# Substitutions in a nanobody modelled against UPF0738 protein BN1002_00961

## The starting design

The starting design was a 123-residue nanobody (VHH), modelled with its three binding loops against UPF0738 protein BN1002_00961 from Bacillaceae. All structures and outcomes were computed, and none was measured in the laboratory.

Target sequence: MKKRVLVTDSEIQNSELILKTNEAIDGLSPRGQMLVDSDQLSFVYLMEEGDEYVYILLPESVWADMKKGYDESLPVFLQAKESRIGLTGFNDELGYLAENIKGNSNYGETMAAKVETIFY

Starting nanobody sequence: EVQLVESGGGLVQPGGSLRLSCAASGFTYDFYDDSWVRQAPGKGLEWIGRINFLGTISYNPSLKSLVTISRDNSKNTLYLQMNSLRAEDTATYYCARRQEPPGRSGGKTMVYWGQGTTVTVSS

Structure prediction before any mutation:
């Protein structure tokens, strides 16, 4: 099973978007790449731990804050307890994917509709 | 050159089981979804299911009790196990690979299809 980290909450504080998880994030490095899991209705930010990928799952519940952070060009961080890691390239990847999903049946009607509602 | 090749089709009796394979070669992108799709004679395409880049499997609800999808990454092979086959399951079965949509740092979204393997369910 591929290693996954679920983001459970978000907030915008001090002009930063904070994506929160209850899982350990020590040793993770950002890759500046985002993917789409259209089956689970999730954006996925790619990180590494050693030679292996770690998948940061961004469910619909945090998309509103992601949109706001994108519009305000806020730096984005992944936070667990007292640790935080900057997510390089987050807004550039998000903007590209949201535009590519809009009106695109290759992502399925549900994913496209939700992205259109929240990001447009 | 990228290639998907299905195998394992043939004649099977009603109530029987069959496992189809889809061998992938020439692919270099790490993030892809693999799907099974079938086409009965004279009908349109029917999606069976998908295993995504995370390994999550999704099924067409009407076929979920009939089929099991798996993937062996070390062999770059996708499998479709079918059980309790019925005459209505007679079809050509295709695998397809979609490179999961990359961000700006990735390549283009592409869908590749195999040539298909025919399953006939008949007494």
């Amino acid at each position: 099973m591929k290693k996954r980290v679920l983001v459970t909450d978000s907030e915008i504080q001090n002009s930063e978007l904070i994506l929160k998880t209850n899982e350990a994030i020590d040793g993770l490095s950002p890759r500046g790449q985002m993917l789409v899991d259209s089956d689970q209705l999730s954006f996925v930010y790619l990180m590494e731990e050693g030679d292996e990928y770690v998948y940061i799952l961004l469910p619909e519940s945090v998309w509103a804050d992601m949109k706001k952070g994108y519009d305000e060009s806020l730096p984005v961080f992944l936070q667990a307890k007292e640790s935080r890691i900057g997510l390089t390239g987050f807004n550039d990847e998000l903007g590209y994917l949201a535009e590519n999903i809009k009106g695109n049946s290759n992502y399925g009607e549900t994913m496209a509709a939700k992205v259109e509602t929240i990001f447009y | 050159e990228v290639q998907l090749v299905e195998s394992g089709g043939g004649l099977v009796q009603p109530g029987g089981s069959l496992r189809l394979s889809c061998a992938a070669s020439g692919f270099t992108y790490d993030f892809y979804d693999d799907s099974w799709v079938r086409q009965a004679p004279g009908k349109g395409l029917e999606w069976i299911g998908r295993i995504n880049f995370l390994g999550t499997i999704s099924y067409n609800p009407s076929l979920k009790s009939l089929v099991t999808i798996s993937r062996d990454n070390s062999k770059n092979t996708l499998y479709l196990q079918m059980n309790s086959l019925r005459a209505e399951d007679t079809a050509t079965y295709y695998c397809a690979r979609r490179q999961e949509p990359p961000g700006r740092s990735g390549g283009k979204t592409m869908v590749y299809w195999g040539q298909g393997t025919t399953v006939t369910v008949s007494s």

Residues are numbered sequentially along each chain rather than by an antibody scheme.

In CDR1, binder Asp30 hydrogen-bonded to target Tyr53, and Phe31 lay against target Leu35, Leu46, Tyr53 and Tyr55, all strand residues. In CDR2, binder Phe53 covered target Leu35, Val36, Asp37, Val44 and Tyr55. Binder Arg50, Asn52 and Leu54 made polar contacts with target Asp39, Asp37 and Arg4, respectively. In CDR3, Arg98 hydrogen-bonded to the backbone of target Asn106, and Arg104 formed a salt bridge with target Asp92.

Each design was made from, and compared with, the best design so far, called the parent.

## Leu54Pro

With Leu54Pro, predicted binding deteriorated sharply relative to the parent. Leu54 had rested on target Tyr55 and made a backbone hydrogen bond to target Arg4, but the variant could not be placed reliably. Proline restricts the backbone and lacks an amide hydrogen, so it may have distorted CDR2.

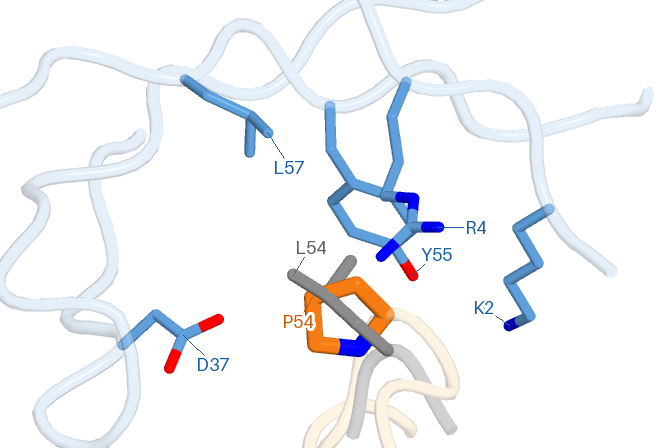
Leu54Pro, with the old side chain in gray, the new one in orange, and target Lys2, Arg4, Asp37, Tyr55 and Leu57 in blue. In every panel, a dashed line is a polar contact in that particular model; the discussion ignores those that don't recur across predictions.

## Asp30Ile, Arg50Tyr and Ser105Asn

For predicted binding, Asp30Ile, Arg50Tyr and Ser105Asn together were detrimental. Ile30 lay against target Tyr53 without the aspartate's hydrogen bond. Tyr50 replaced the salt bridge to target Asp39 with a hydrogen bond and packing. Asn105 grazed target Tyr96, whereas serine had lacked a steady partner, and binder Thr56 gained a hydrogen bond to target Arg4. The lost polar interactions may have outweighed these gains.

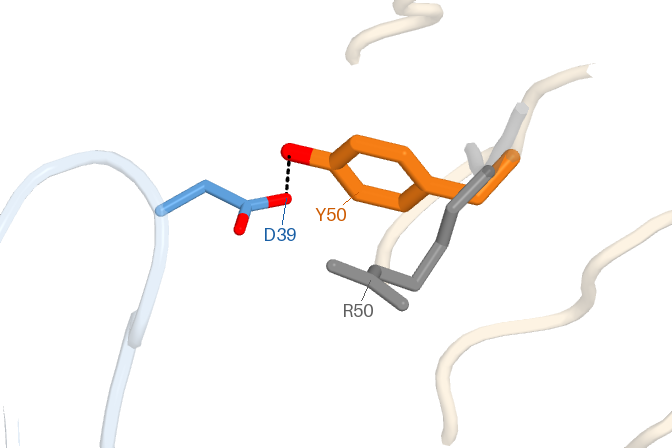
Arg50Tyr beside target Asp39.

## Asp30Glu, Arg50His and Pro102Met

Asp30Glu, Arg50His and Pro102Met gave the variant a predicted advantage over the parent. Glu30 kept the hydrogen bond to target Tyr53 and, being longer, also packed against it. His50 exchanged the salt bridge with target Asp39 for a hydrogen bond and packing. Met102 reached target Gln33 and Leu35, where proline had made no lasting contact.

Elsewhere, binder Asn52 and the Gly103 backbone gained hydrogen bonds to target Asp39 and Glu93, respectively. Extra packing with hydrogen bonding preserved may explain the gain, although no single substitution can be credited. All three were carried forward.

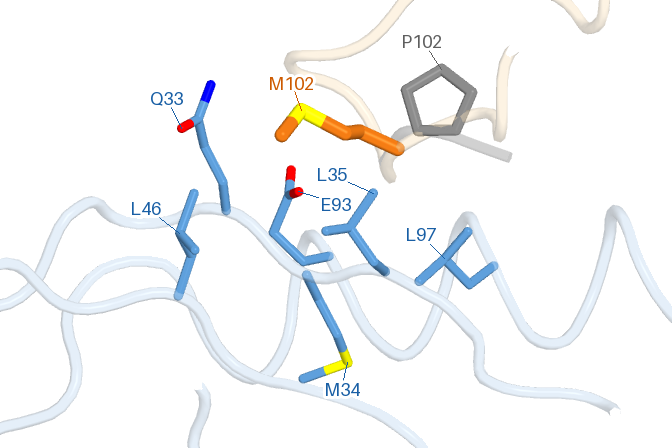
Pro102Met with target Gln33, Met34, Leu35, Leu46, Glu93 and Leu97.

## Glu100Gln

With Glu100Gln, modelled binding improved on the parent. Glu100 had only skimmed target Leu35, Val36 and Tyr107, whereas Gln100 hydrogen-bonded to the Val36 backbone. An amide can donate a hydrogen bond where a carboxylate cannot, and a neutral group probably suited these hydrophobic neighbours better. Binder Ser105 lost a backbone hydrogen bond to target Glu93, but this design became the parent.

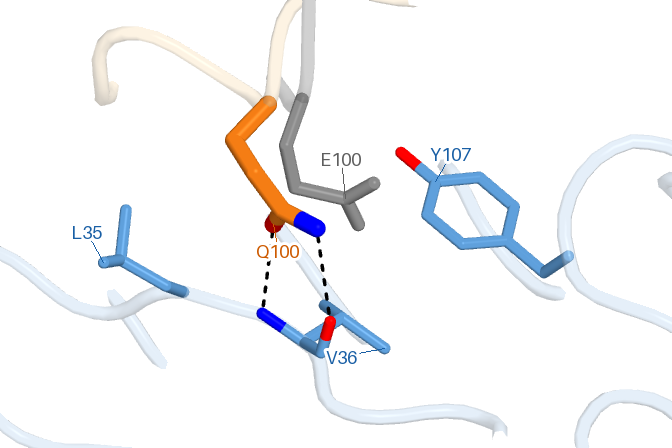
Glu100Gln with target Leu35, Val36 and Tyr107.

## Phe53Gly

Phe53Gly was predicted to be strongly detrimental to binding. The parent's ring had covered target Leu35, Val36, Asp37 and Tyr55, and without it no dependable complex emerged. Glycine presumably left this largely hydrophobic patch uncovered and loosened the loop.

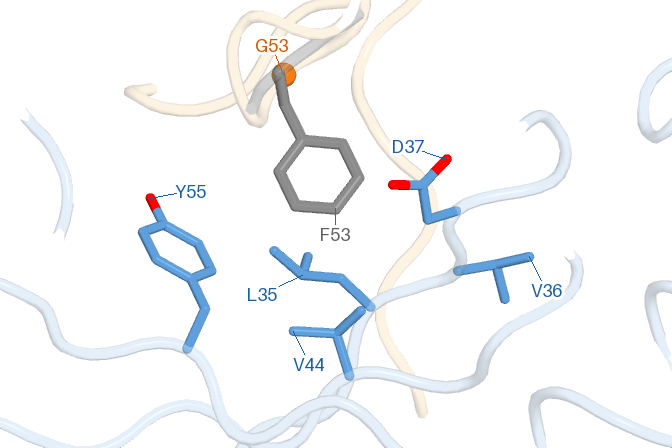
Phe53Gly with target Leu35, Val36, Asp37, Val44 and Tyr55.

## Asn52Asp and Ser58Thr

Against Asn52Asp with Ser58Thr, the parent held a large predicted advantage. Asn52 had hydrogen-bonded to target Asp37 and Asp39, whereas Asp52 put a negative charge close to Asp37. Thr58 lost the serine's hydrogen bond to target Asp39, and binder His50 no longer packed there. Charge repulsion was a likely cause, although it was not separated from the change at position 58.

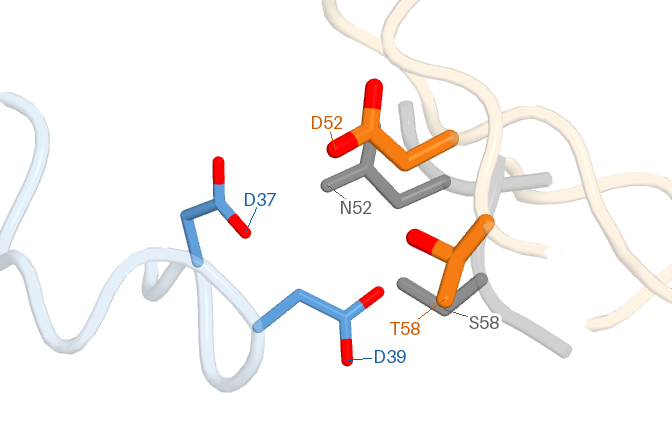
Asn52Asp and Ser58Thr beside target Asp37 and Asp39.

## Phe31Leu and Ser58Asn

With Phe31Leu and Ser58Asn, predicted binding fell far below that of the parent. Leu31 still met target Leu35, Tyr53 and Tyr55 but no longer reached Leu46. Asn58 preserved the hydrogen bond to target Asp39, while binder Pro101 lost its packing on target Tyr107. The smaller leucine may have filled the hydrophobic patch less well, though Asn58 could also have contributed.

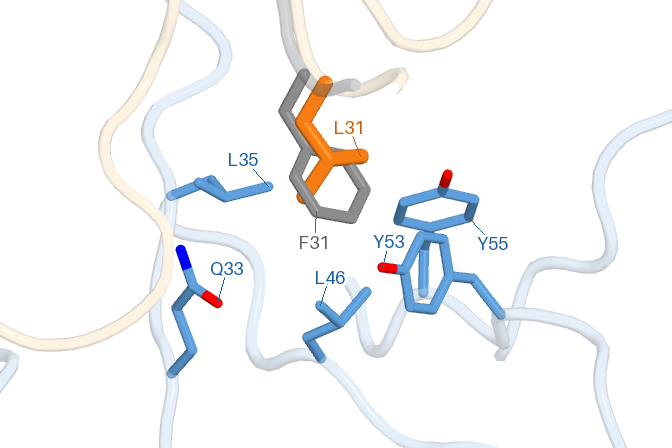
Phe31Leu with target Gln33, Leu35, Leu46, Tyr53 and Tyr55.

## Gln100Tyr and Arg104Pro

For computed binding, Gln100Tyr with Arg104Pro was highly detrimental. Tyr100 kept the hydrogen bond to the backbone of target Val36. Arg104 had made a backbone hydrogen bond to target Glu93 and leaned on target Tyr96, while Pro104 only packed against Glu93. Binder His50 and Phe53 lost packing on target Asp39 and Asp37, respectively, although Glu30 gained a salt bridge to target Arg31. These distant changes suggested a shift in how the nanobody sat, perhaps to accommodate the bulky tyrosine.

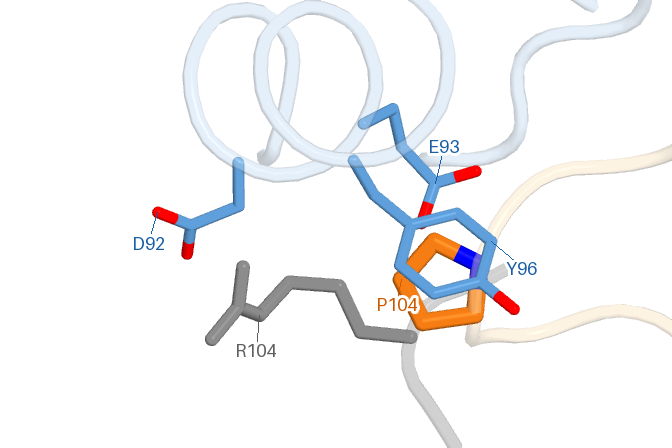
Arg104Pro with target Asp92, Glu93 and Tyr96.

## Phe53Asn and Gly103Tyr

Phe53Asn with Gly103Tyr left the parent far ahead in predicted binding. Phe53 had covered the target's strands, and Gly103 had brushed target Glu93 and Tyr96. The variant's placement was too uncertain to assign contacts. Losing the hydrophobic ring, crowding the target's helix with tyrosine, or both could have been responsible.

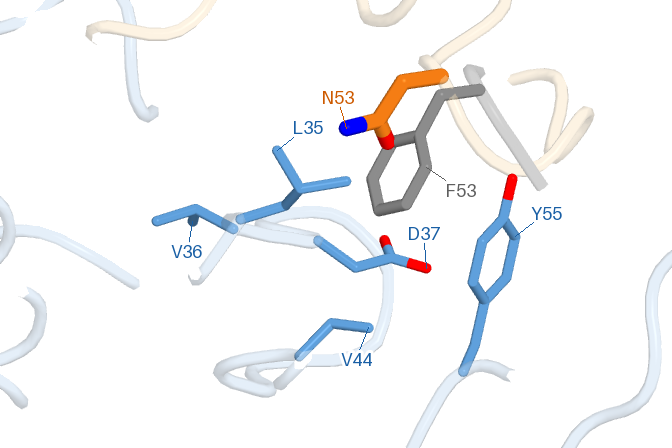
Phe53Asn with target Leu35, Val36, Asp37, Val44 and Tyr55.

## Gln99Glu and Arg104Pro

With Gln99Glu and Arg104Pro, predicted binding improved relative to the parent. Binder position 99 had no steady target contact before or after. Pro104 gave up the backbone hydrogen bond to target Glu93 and lay against the target's helix at Asp92 and Tyr96, possibly also stiffening CDR3.

Because Arg104Pro had also accompanied Gln100Tyr, the tyrosine became the likelier cause of that earlier loss. Neither Glu99 nor Pro104 was tested alone, and both were carried forward.

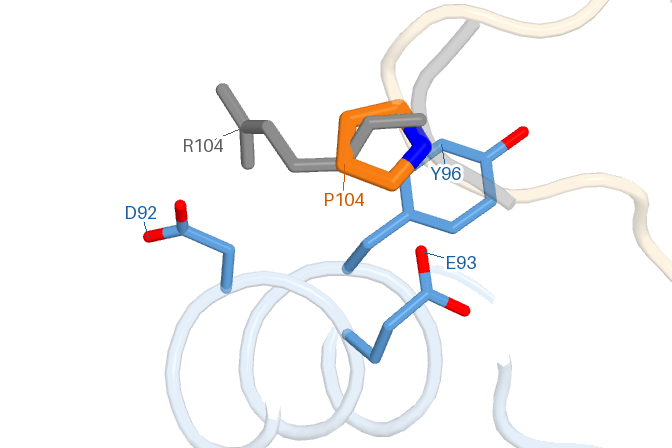
Arg104Pro beside target Asp92, Glu93 and Tyr96.

## Phe53Met and Gln100Trp

Phe53Met with Gln100Trp was severely detrimental to modelled binding. In the parent, Phe53 covered the strand patch, while Gln100 touched target Leu35 and hydrogen-bonded to the Val36 backbone. No reliable arrangement was found for the variant. Methionine is hydrophobic but lacks a flat ring, and tryptophan may have been too large, so either could have unsettled the fit.

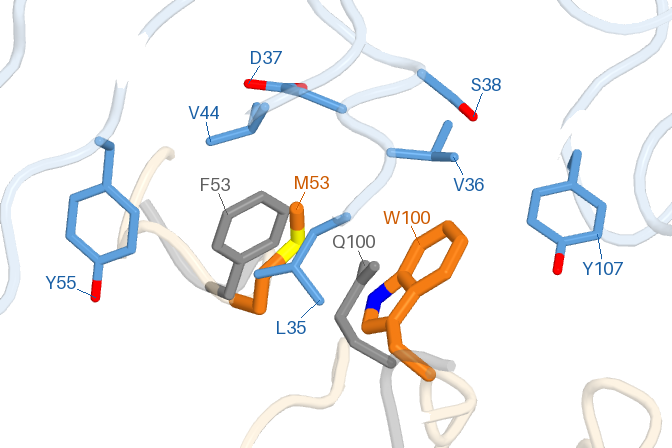
Phe53Met and Gln100Trp with target Leu35, Val36, Asp37, Ser38, Val44, Tyr55 and Tyr107.

## Arg98Ile and Val111Asp

Compared with Arg98Ile plus Val111Asp, the parent had a wide predicted advantage. Arg98 had only grazed target Tyr107, and Ile98, Val111 and Asp111 made no steady target contact, so direct contacts did not explain the result. Binder Tyr29 and Gln100 lost hydrogen bonds to target Gln33 and Val36, respectively, while binder Leu54 and Met102 gained packing. An indirect effect on the shape of CDR3 was plausible.

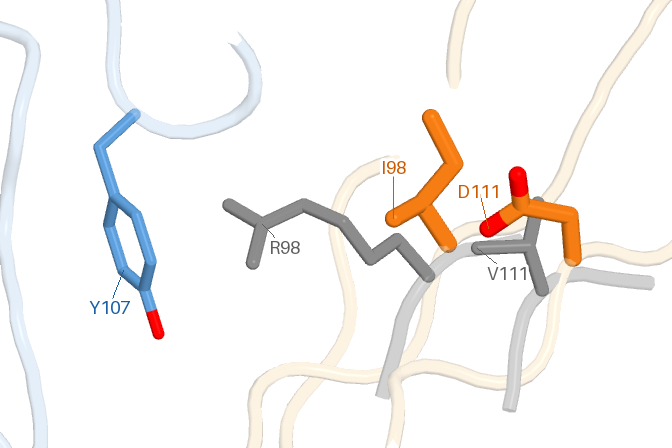
Arg98Ile and Val111Asp with target Tyr107.

## Pro101Asp

With Pro101Asp, computed binding deteriorated relative to the parent. Pro101 had made a backbone hydrogen bond to target Gln33 and rested on target Leu97. Asp101 instead hydrogen-bonded to target Tyr96 and Asn100 and packed against Tyr96. Binder Tyr29, Phe53 and Gln100 each lost a contact. The new bonds apparently did not compensate for the proline's nonpolar fit and rigidity.

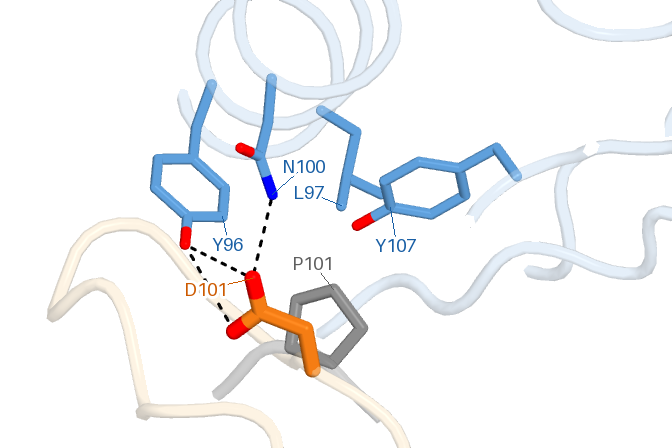
Pro101Asp with target Tyr96, Leu97, Asn100 and Tyr107.

## Tyr29Lys

For predicted binding, Tyr29Lys was strongly detrimental. Tyr29 had hydrogen-bonded to target Gln33, whereas lysine found no steady partner on the target. Binder Glu30 gained a salt bridge to target Arg31, but Pro104 lost its packing on target Tyr96. The size of the loss suggested that the tyrosine might also have supported the neighbouring loops.

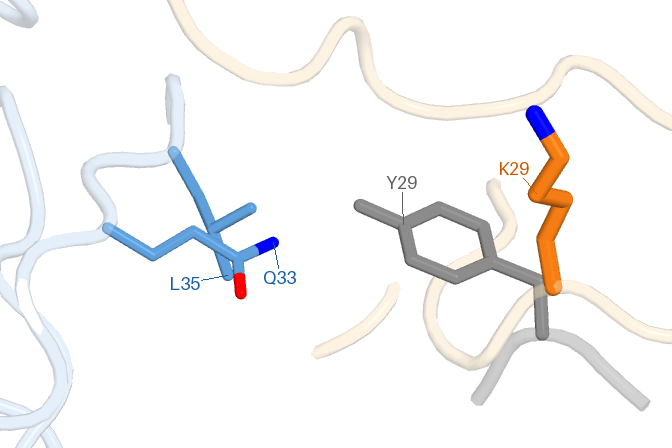
Tyr29Lys with target Gln33 and Leu35.

## Ser58Tyr

Between Ser58Tyr and the parent, the predicted advantage went to the parent. Ser58 had hydrogen-bonded to target Asp39, while Tyr58 lay against that residue and bonded to target Gln40 instead. Binder Asn52 lost its hydrogen bonds to both target Asp37 and Asp39, suggesting that the larger side chain disturbed this compact polar network.

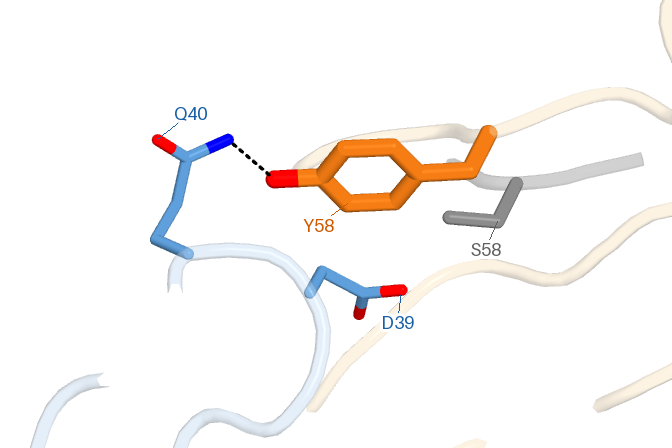
Ser58Tyr beside target Asp39 and Gln40.

## Tyr29Lys, Arg98Ile and Val111Asp

With Tyr29Lys, Arg98Ile and Val111Asp combined, predicted binding deteriorated greatly. Lys29 again lost the hydrogen bond to target Gln33, Ile98 lost the light contact with target Tyr107, and Asp111 only brushed target Asn106. Binder Glu30 and Gly103 gained polar contacts with target Arg31 and Glu93, respectively, but the two previously unfavorable changes did not rescue each other.

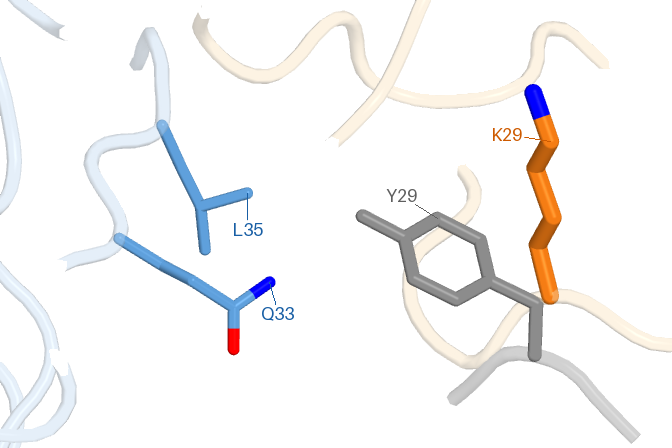
Tyr29Lys beside target Gln33 and Leu35.

## Thr56Arg

Thr56Arg was highly detrimental to modelled binding. Thr56 had rested against target Asp39. Arg56 formed a salt bridge with target Asp37 and lay along Gln40, but also approached the positive charge of target Arg4. Binder Tyr29 and Gln100 lost contacts with target Gln33 and Leu35, respectively. Repulsion and added bulk probably outweighed the salt bridge.

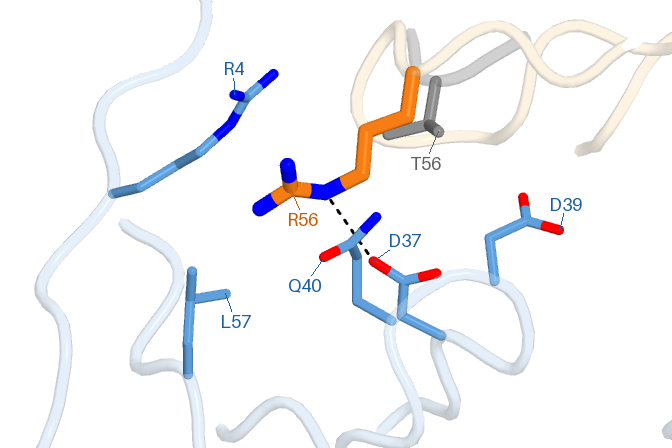
Thr56Arg with target Arg4, Asp37, Asp39, Gln40 and Leu57.

## The final design

The best design carried Asp30Glu, Arg50His, Gln99Glu, Glu100Gln, Pro102Met and Arg104Pro. It was predicted to bind far better than the starting design, and its interface was modelled with confidence.

Final nanobody sequence: EVQLVESGGGLVQPGGSLRLSCAASGFTYEFYDDSWVRQAPGKGLEWIGHINFLGTISYNPSLKSLVTISRDNSKNTLYLQMNSLRAEDTATYYCARREQPMGPSGGKTMVYWGQGTTVTVSS

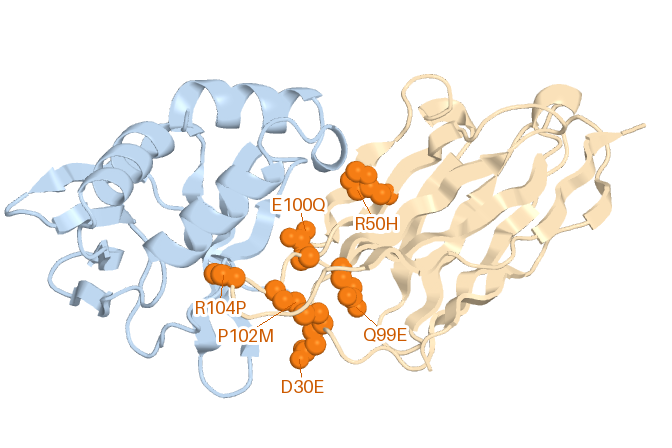
The final complex, with the target in pale blue, the binder in pale orange and the side chains that differ from the start as orange spheres.

## What the predictions favored

The predictions favored aromatic cover of the target's strands around Leu35 and Tyr55, supplied by binder Phe31 and Phe53 with Leu54 alongside. Every design that replaced one of these fared far worse, although only Phe53Gly and Leu54Pro were tested alone.

Around this core, hydrogen-bonding side chains were preferred. Binder His50, Asn52 and Ser58, with the small Thr56, suited the acidic patch of target Asp37 and Asp39. Binder Tyr29 paired with target Gln33, and Glu30 with target Tyr53. At binder position 100, facing the backbone of target Val36, a neutral amide gave the only gain traced to a single substitution. Binder Pro101 and Pro104 offered compact nonpolar surfaces to the target's helix. Glu99 and Met102 arrived in favorable combinations but held no steady contact in the final interface.

The predictions argued against a negative charge beside target Asp37, a positive charge near target Arg4, aspartate at binder position 101 and large rings at binder positions 58 and 100, with the evidence at positions 52 and 100 coming from paired substitutions. They also favored keeping the binder's Arg98 and Val111 pair despite its scant contact with the target. A new salt bridge or hydrogen bond often failed to improve predicted binding when existing contacts were lost with it.